The target is a DNA-binding helix-turn-helix protein from Megasphaera, with this sequence: MAFKDKIKELRVARNMTQEEVAKGTGLSASSIGMYEQGRRKPSFEVLEIFADFFNVDMNTLTAQGYYIDPETAAYAEELRTNPELKVLFSASKDLTKEQMKEAYNYIKFLKSREKNNDD

The starting design is a 93-residue minibinder: DEDEEIEEIIEDLEEYIEALEDEEYEDVKEIAEIALELLKAIQESKNEKERKAIKIAALLVFAALMYKYVFSVESKLTKAYIKIFKKAFKLLK

The site is mostly helical. Binder helix 2 lies along target K97, M100 and Y104, helix 3 covers the nonpolar target pair L88 and F89, the following loop reaches target K41 to F44, and helix 4 meets target Y75 and L85. All structures and outcomes here come from computer prediction, and none has been tested by experiment.

Each trial makes substitutions in the current lead, which at first is the starting design.

## Trial 1

What does A41L+M66E+E74D+I82V do to the binder? It is predicted to be tolerated, and the starting design stays. Binder L41 gains packing against target Y104, I107 and K111, and binder E66 hydrogen bonds to target Y75. However, the shorter V82 leaves target T72, and binder S72 loses its bonds to the target backbone, so gains and losses may cancel.

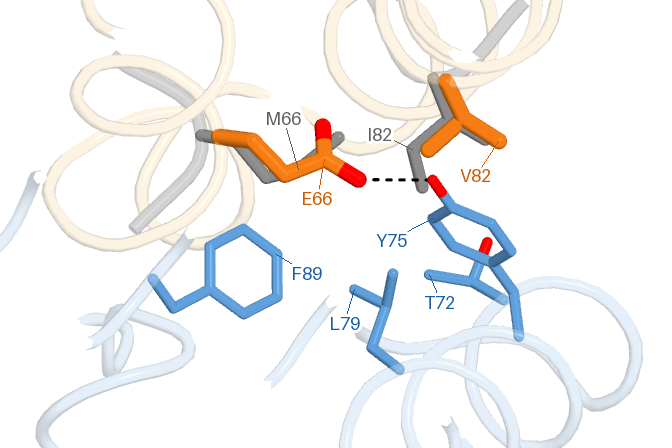
M66E+I82V beside target T72, Y75, L79 and F89, with old side chains gray, new ones orange and target residues blue. Dashes in these pictures mark polar contacts in a single prediction; the discussion ignores those that don't recur across predictions.

## Trial 2

How does E50L+A64H fare? The pair is predicted to be advantageous and gives the new current lead. Leucine removes a negative charge close to target E114 and rests against target L110 and K111. Histidine keeps alanine's contact with target M100, reaches target L95 and hydrogen bonds with target S92. Less repulsion, a fuller fit or both could explain the gain.

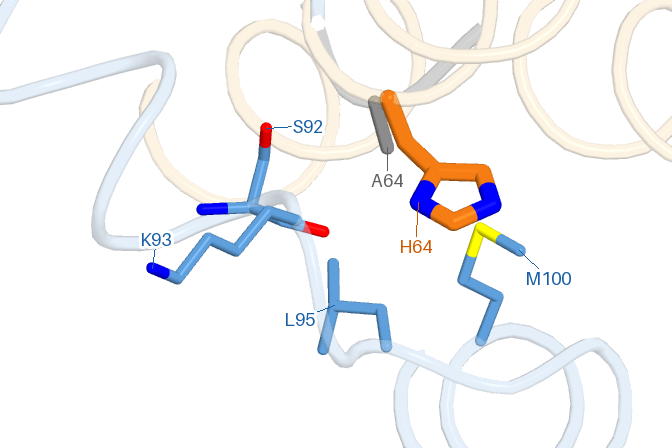
A64H with target S92, K93, L95 and M100.

## Trial 3

What follows from E37Q+N47M+F71M+K79E? This set is predicted to be damaging and is dropped. The ring of binder F71 touches target F44, L47, Y67, I68 and T72, whereas methionine meets only target S43 and Y67. K79E also turns a salt bridge with target D69 into a pairing of like charges. Both are plausible costs, while the other substitutions preserve their contacts.

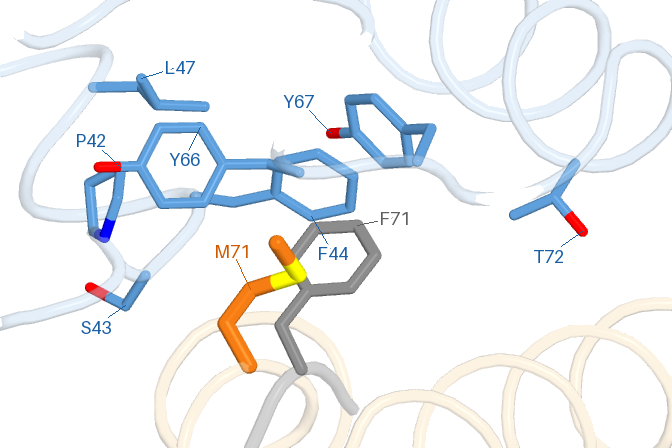
F71M among target S43, F44, L47, Y67 and T72.

## Trial 4

Where does I31L+I34V+K46L+L59K leave the design? The predicted effect is damaging, so the current lead stands. Valine, a carbon shorter than isoleucine, only grazes target M100 and K101. Binder position 46 loses its backbone bond to target E114, and L59K brings a charge beside the nonpolar target L88. Looser, more polar packing may be responsible.

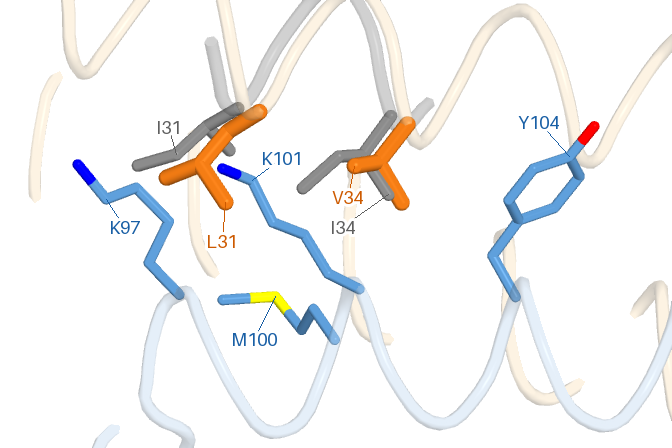
I31L+I34V near target K97, M100, K101 and Y104.

## Trial 5

What about A41E alone? It is predicted to be tolerated and is not kept. Where alanine hardly reaches the target, glutamate lies against target Y104 and forms a salt bridge with target K111. These added contacts do not explain the unchanged result.

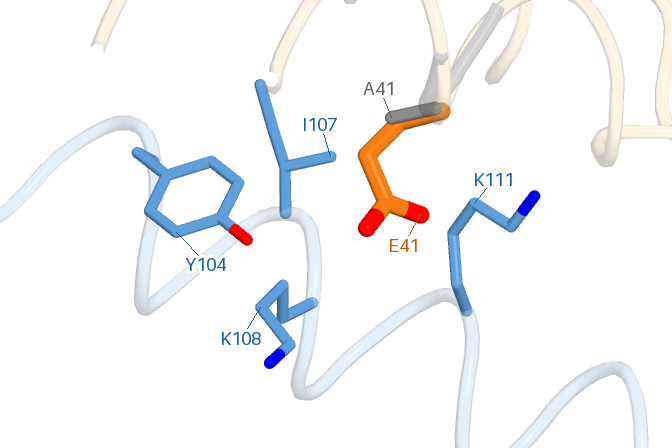
A41E with target Y104, I107, K108 and K111.

## Trial 6

How does the binder respond to D27E+N47D+S72Q+F89Y? Predicted to be advantageous, all four enter the current lead. Binder S72 has no stable contact by this stage, but glutamine reaches the backbone of target K41 and P42. Binder Y89 retains the ring's packing on target L85 and L88 and adds a hydrogen bond to target E84. Binder E27 keeps the salt bridge to target K97 and also lies against it. Together these may outweigh placing binder D47 near the like charge of target E114.

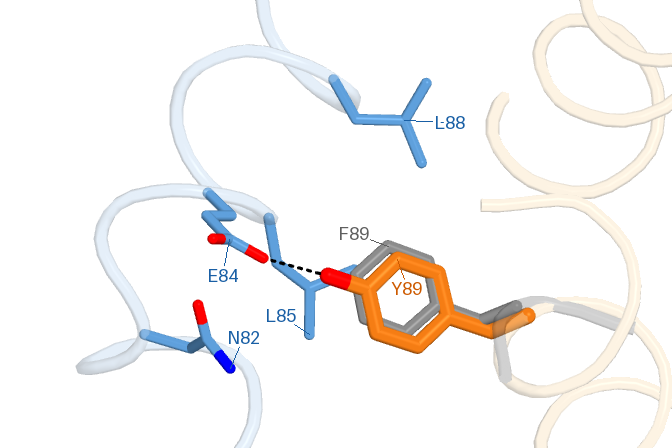
F89Y beside target N82, E84, L85 and L88.

## Trial 7

What happens with A63H+I82L? The pair is predicted to be severely damaging and is discarded. Leucine keeps isoleucine's partners, target T72 and Y75. Histidine adds target L85 to alanine's contacts, but binder L59 and L60 both leave target L88, and binder H64 loses a bond to target S92. The larger side chain may wedge helix 3 away.

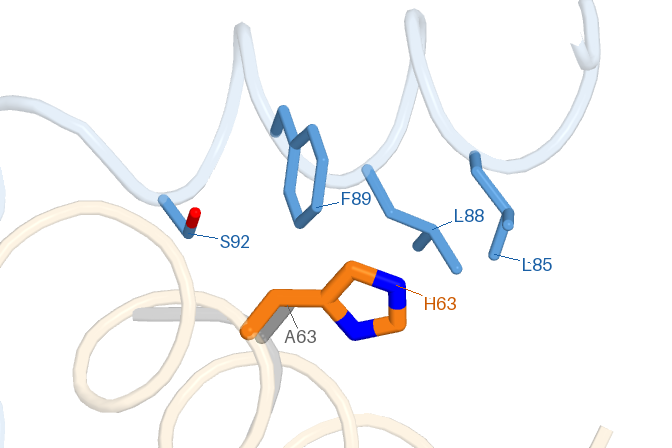
A63H facing target L85, L88, F89 and S92.

## Trial 8

And I31L+L38F+A63F+Y67V? This is predicted to be strongly damaging, and none of it is retained. Binder F38 and F63 touch more of the target, yet binder L59 and H64 again lose contacts. Replacing binder Y67 with valine also gives up packing on target F44 and a hydrogen bond to target E48. Crowding at 63 and the missing ring at 67 could both contribute.

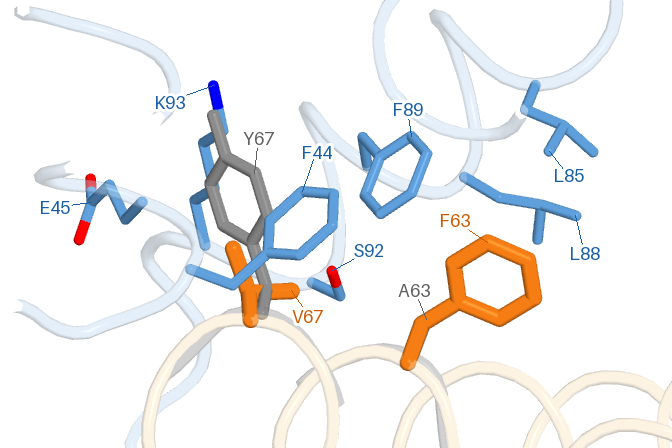
A63F+Y67V with target F44, E45, L85, L88, F89 and K93.

## Trial 9

What comes of E30Y+Q72N? The change is predicted to be damaging and is set aside. Tyrosine still touches target K97 but cannot replace glutamate's salt bridge. The shorter asparagine bonds to the backbone of target S43 instead of K41 and P42, and binder F71 loses target Y67. Either the lost charge or the rearranged loop contacts might matter.

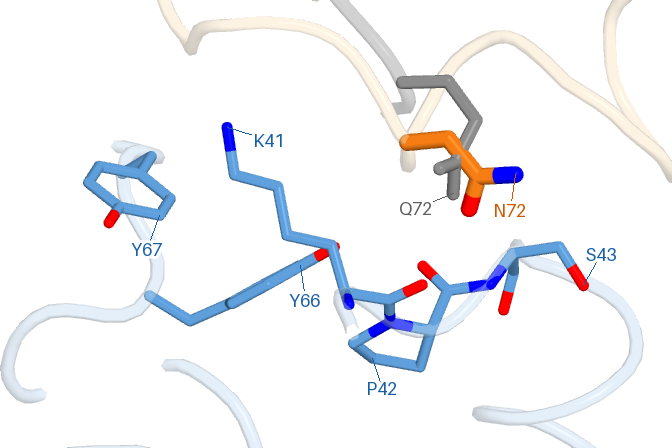
Q72N near target K41, P42, S43 and Y67.

## Trial 10

How does L50K+A57K+A63S+K68R compare? It is predicted to be highly damaging, leaving the current lead in place. Binder K50 gives up leucine's packing on target L110 and K111, and binder R68 loses the salt bridge to target E45. Binder K57 meets target A103, and binder S63 meets target L88 and F89. Burying these polar groups against nonpolar ones probably adds to the cost.

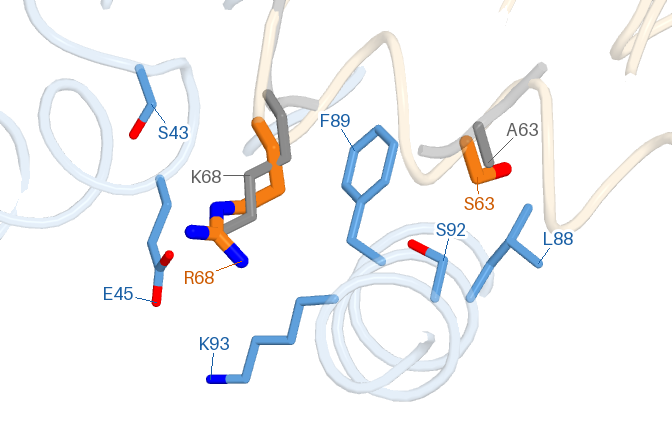
A63S+K68R with target E45, L88, F89 and K93.

## Trial 11

What does M66F do by itself? It is predicted to be advantageous and joins the current lead. Phenylalanine keeps methionine's contacts with target F44, L79 and F89 and adds target Y75. As the only substitution, it earns the credit, probably because a broad, rigid ring fills this aromatic pocket more completely.

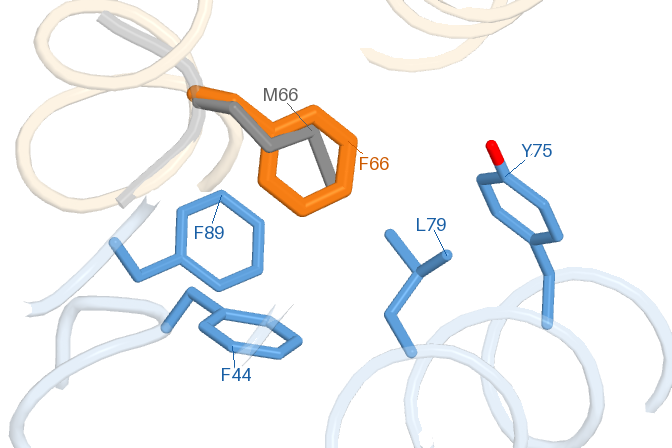
M66F among target F44, Y75, L79 and F89.

## Trial 12

How does K68R fare alone? Although it conserves charge, it is predicted to be damaging, and lysine stays. Arginine keeps the bonds to target E45 and K93 and adds a salt bridge to target D94. It loses lysine's packing against the first two, however, and binder K79 loses its bridge to target D69. Fit may count for more here than another charge pair.

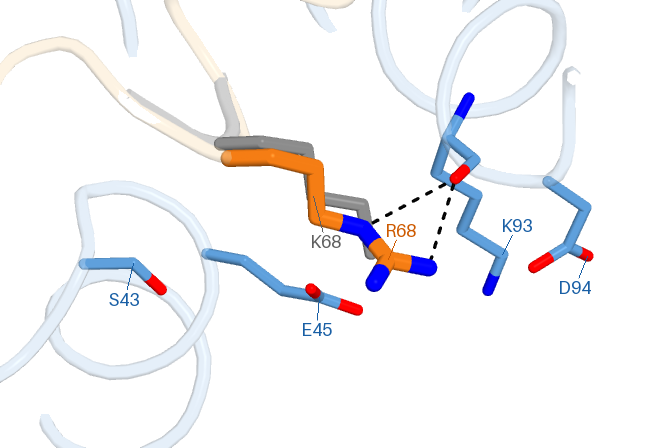
K68R beside target S43, E45, K93 and D94.

## Trial 13

What is the effect of I6V+L38M+F66M+I82F? The set is predicted to be tolerated and is not adopted. Returning to methionine at binder position 66 loses target Y75, but binder F82 spreads across target F44, T72, Y75, A76 and L79, perhaps filling the same pocket from another side. Binder M38 adds target A103 and I107, while binder position 6 makes no lasting contact.

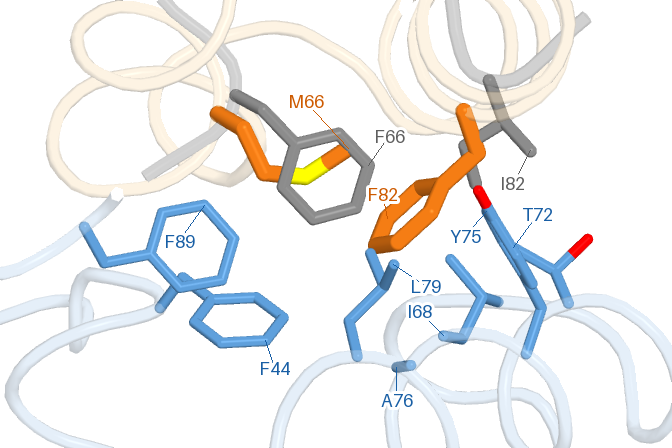
F66M+I82F with target F44, T72, Y75, A76, L79 and F89.

## Trial 14

Where does V61T+Y67G+F71H+K79F take the design? It is predicted to be severely damaging and is dropped. The binder cannot be placed reliably, so its new contacts are unknown. The set replaces binder Y67 and F71, which both rest on target F44, along with the valine against target M100 and the lysine paired with target D69. Any of these losses could contribute.

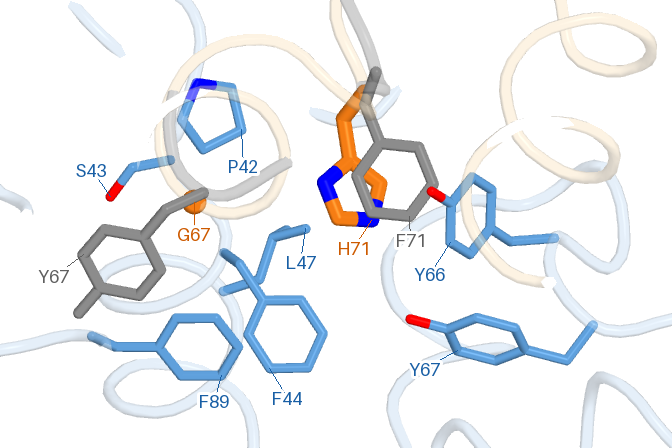
Y67G+F71H with target S43, F44, L47, Y67 and F89.

## Trial 15

What about E44M+A63R+F85Y+Y89A? This combination is predicted to be very damaging and is not kept. With no dependable model of the complex, only the old contacts offer clues. Methionine cannot form binder E44's salt bridge with target K111, and alanine lacks the ring that covers target L85 and L88. A63R and F85Y both bring polar groups to positions facing target F89.

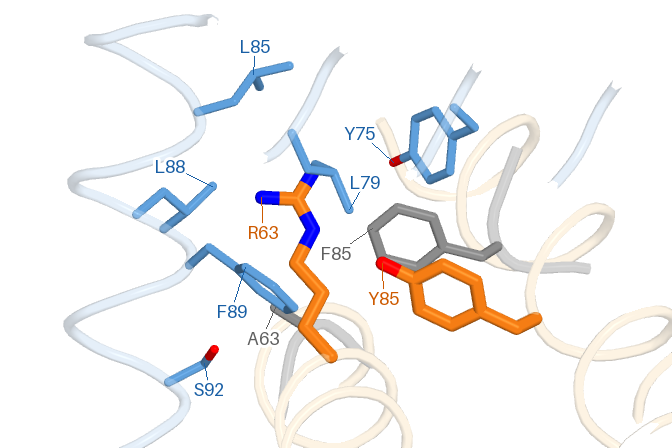
A63R+F85Y with target L79, L85, L88 and F89.

## Trial 16

How does E37I+F66I turn out? The prediction is that it is damaging, so the current lead holds. Binder I37 still touches target Y104 but loses the hydrogen bond. Binder I66 retains only target F89, giving up target F44, Y75 and L79. Nonpolar character without the reach of a ring may be insufficient, though the two effects are not separated.

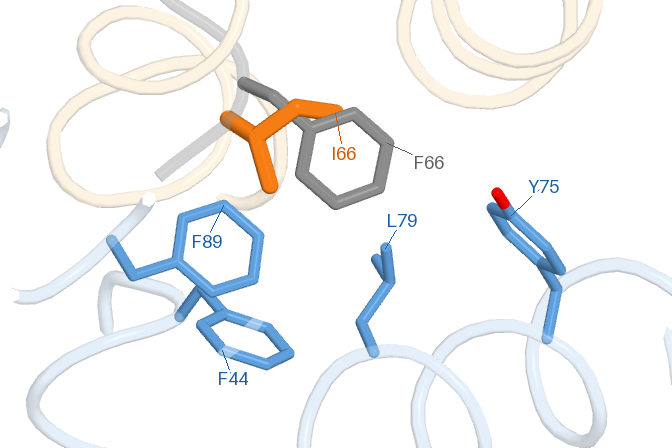
F66I among target F44, Y75, L79 and F89.

## Trial 17

What results from L59I+F71N? The pair is predicted to be strongly damaging and is discarded. Isoleucine still meets target L88. Asparagine trades the ring's packing on target F44, L47, Y67, I68 and T72 for hydrogen bonds with target K41 and P42. That lost nonpolar burial is the likelier cause.

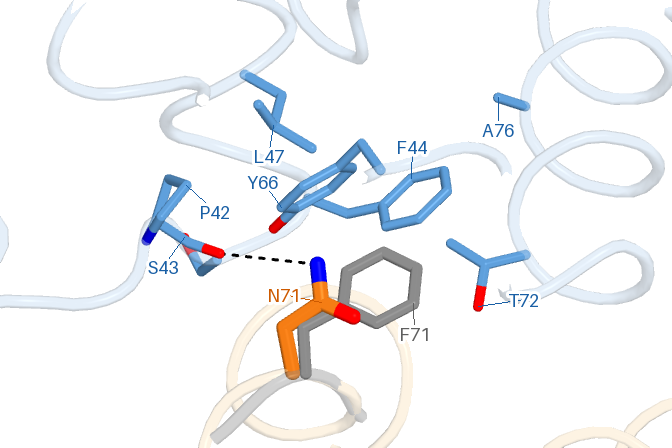
F71N near target P42, F44, L47 and T72.

## Trial 18

What does L50F change? It is predicted to be tolerated, and leucine remains. Both side chains lie against target L110 and K111, which suggests that leucine already supplies the nonpolar surface this patch can use.

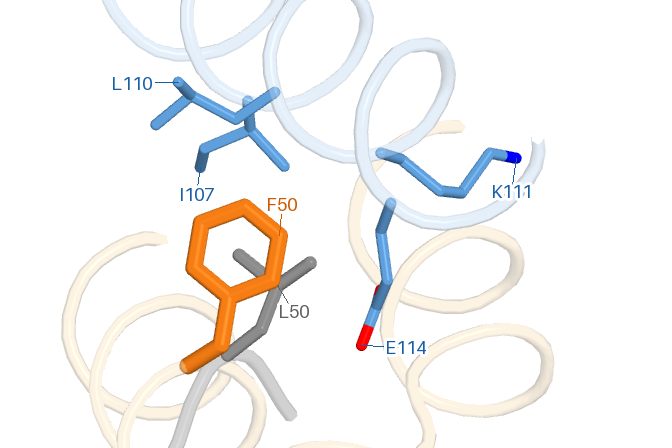
L50F beside target I107, L110, K111 and E114.

## What the target wants

The best design carries D27E+N47D+E50L+A64H+M66F+S72Q+F89Y, from trials 2, 6 and 11. It is predicted to be far better than the start, with a confidently modelled interface.

Its sequence is: DEDEEIEEIIEDLEEYIEALEDEEYEEVKEIAEIALELLKAIQESKDEKLRKAIKIAALLVFAHLFYKYVFQVESKLTKAYIKIFKKAYKLLK

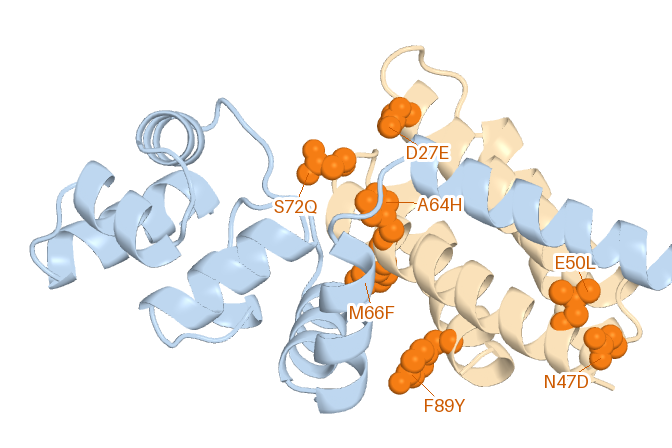
The final complex, with the target pale blue, the binder pale orange and side chains that differ from the start as orange spheres.

The predictions favor aromatic side chains at binder positions 66, 67 and 71, gathered around target F44. Only F66 shows its benefit in isolation, but every set that replaces binder Y67 or F71 fares worse. Against target L88 and F89, they favor a small, nonpolar alanine at binder position 63. Histidine, phenylalanine, serine and arginine there all accompany large setbacks, though always alongside other substitutions.

Around this core, the favored binder has leucine or phenylalanine at 50, H64 against target S92 and M100, Q72 reaching the target backbone, and Y89 bonding to target E84. It places acidic residues at 27 and 30 opposite target K97, and lysines at 68 and 79 opposite target E45 and D69.

The predictions argue against arginine at binder position 68, against shrinking the core side chains and against putting polar groups on the target L88 and F89 patch. Extra contacts alone do not ensure a predicted gain, especially when neighboring residues lose theirs.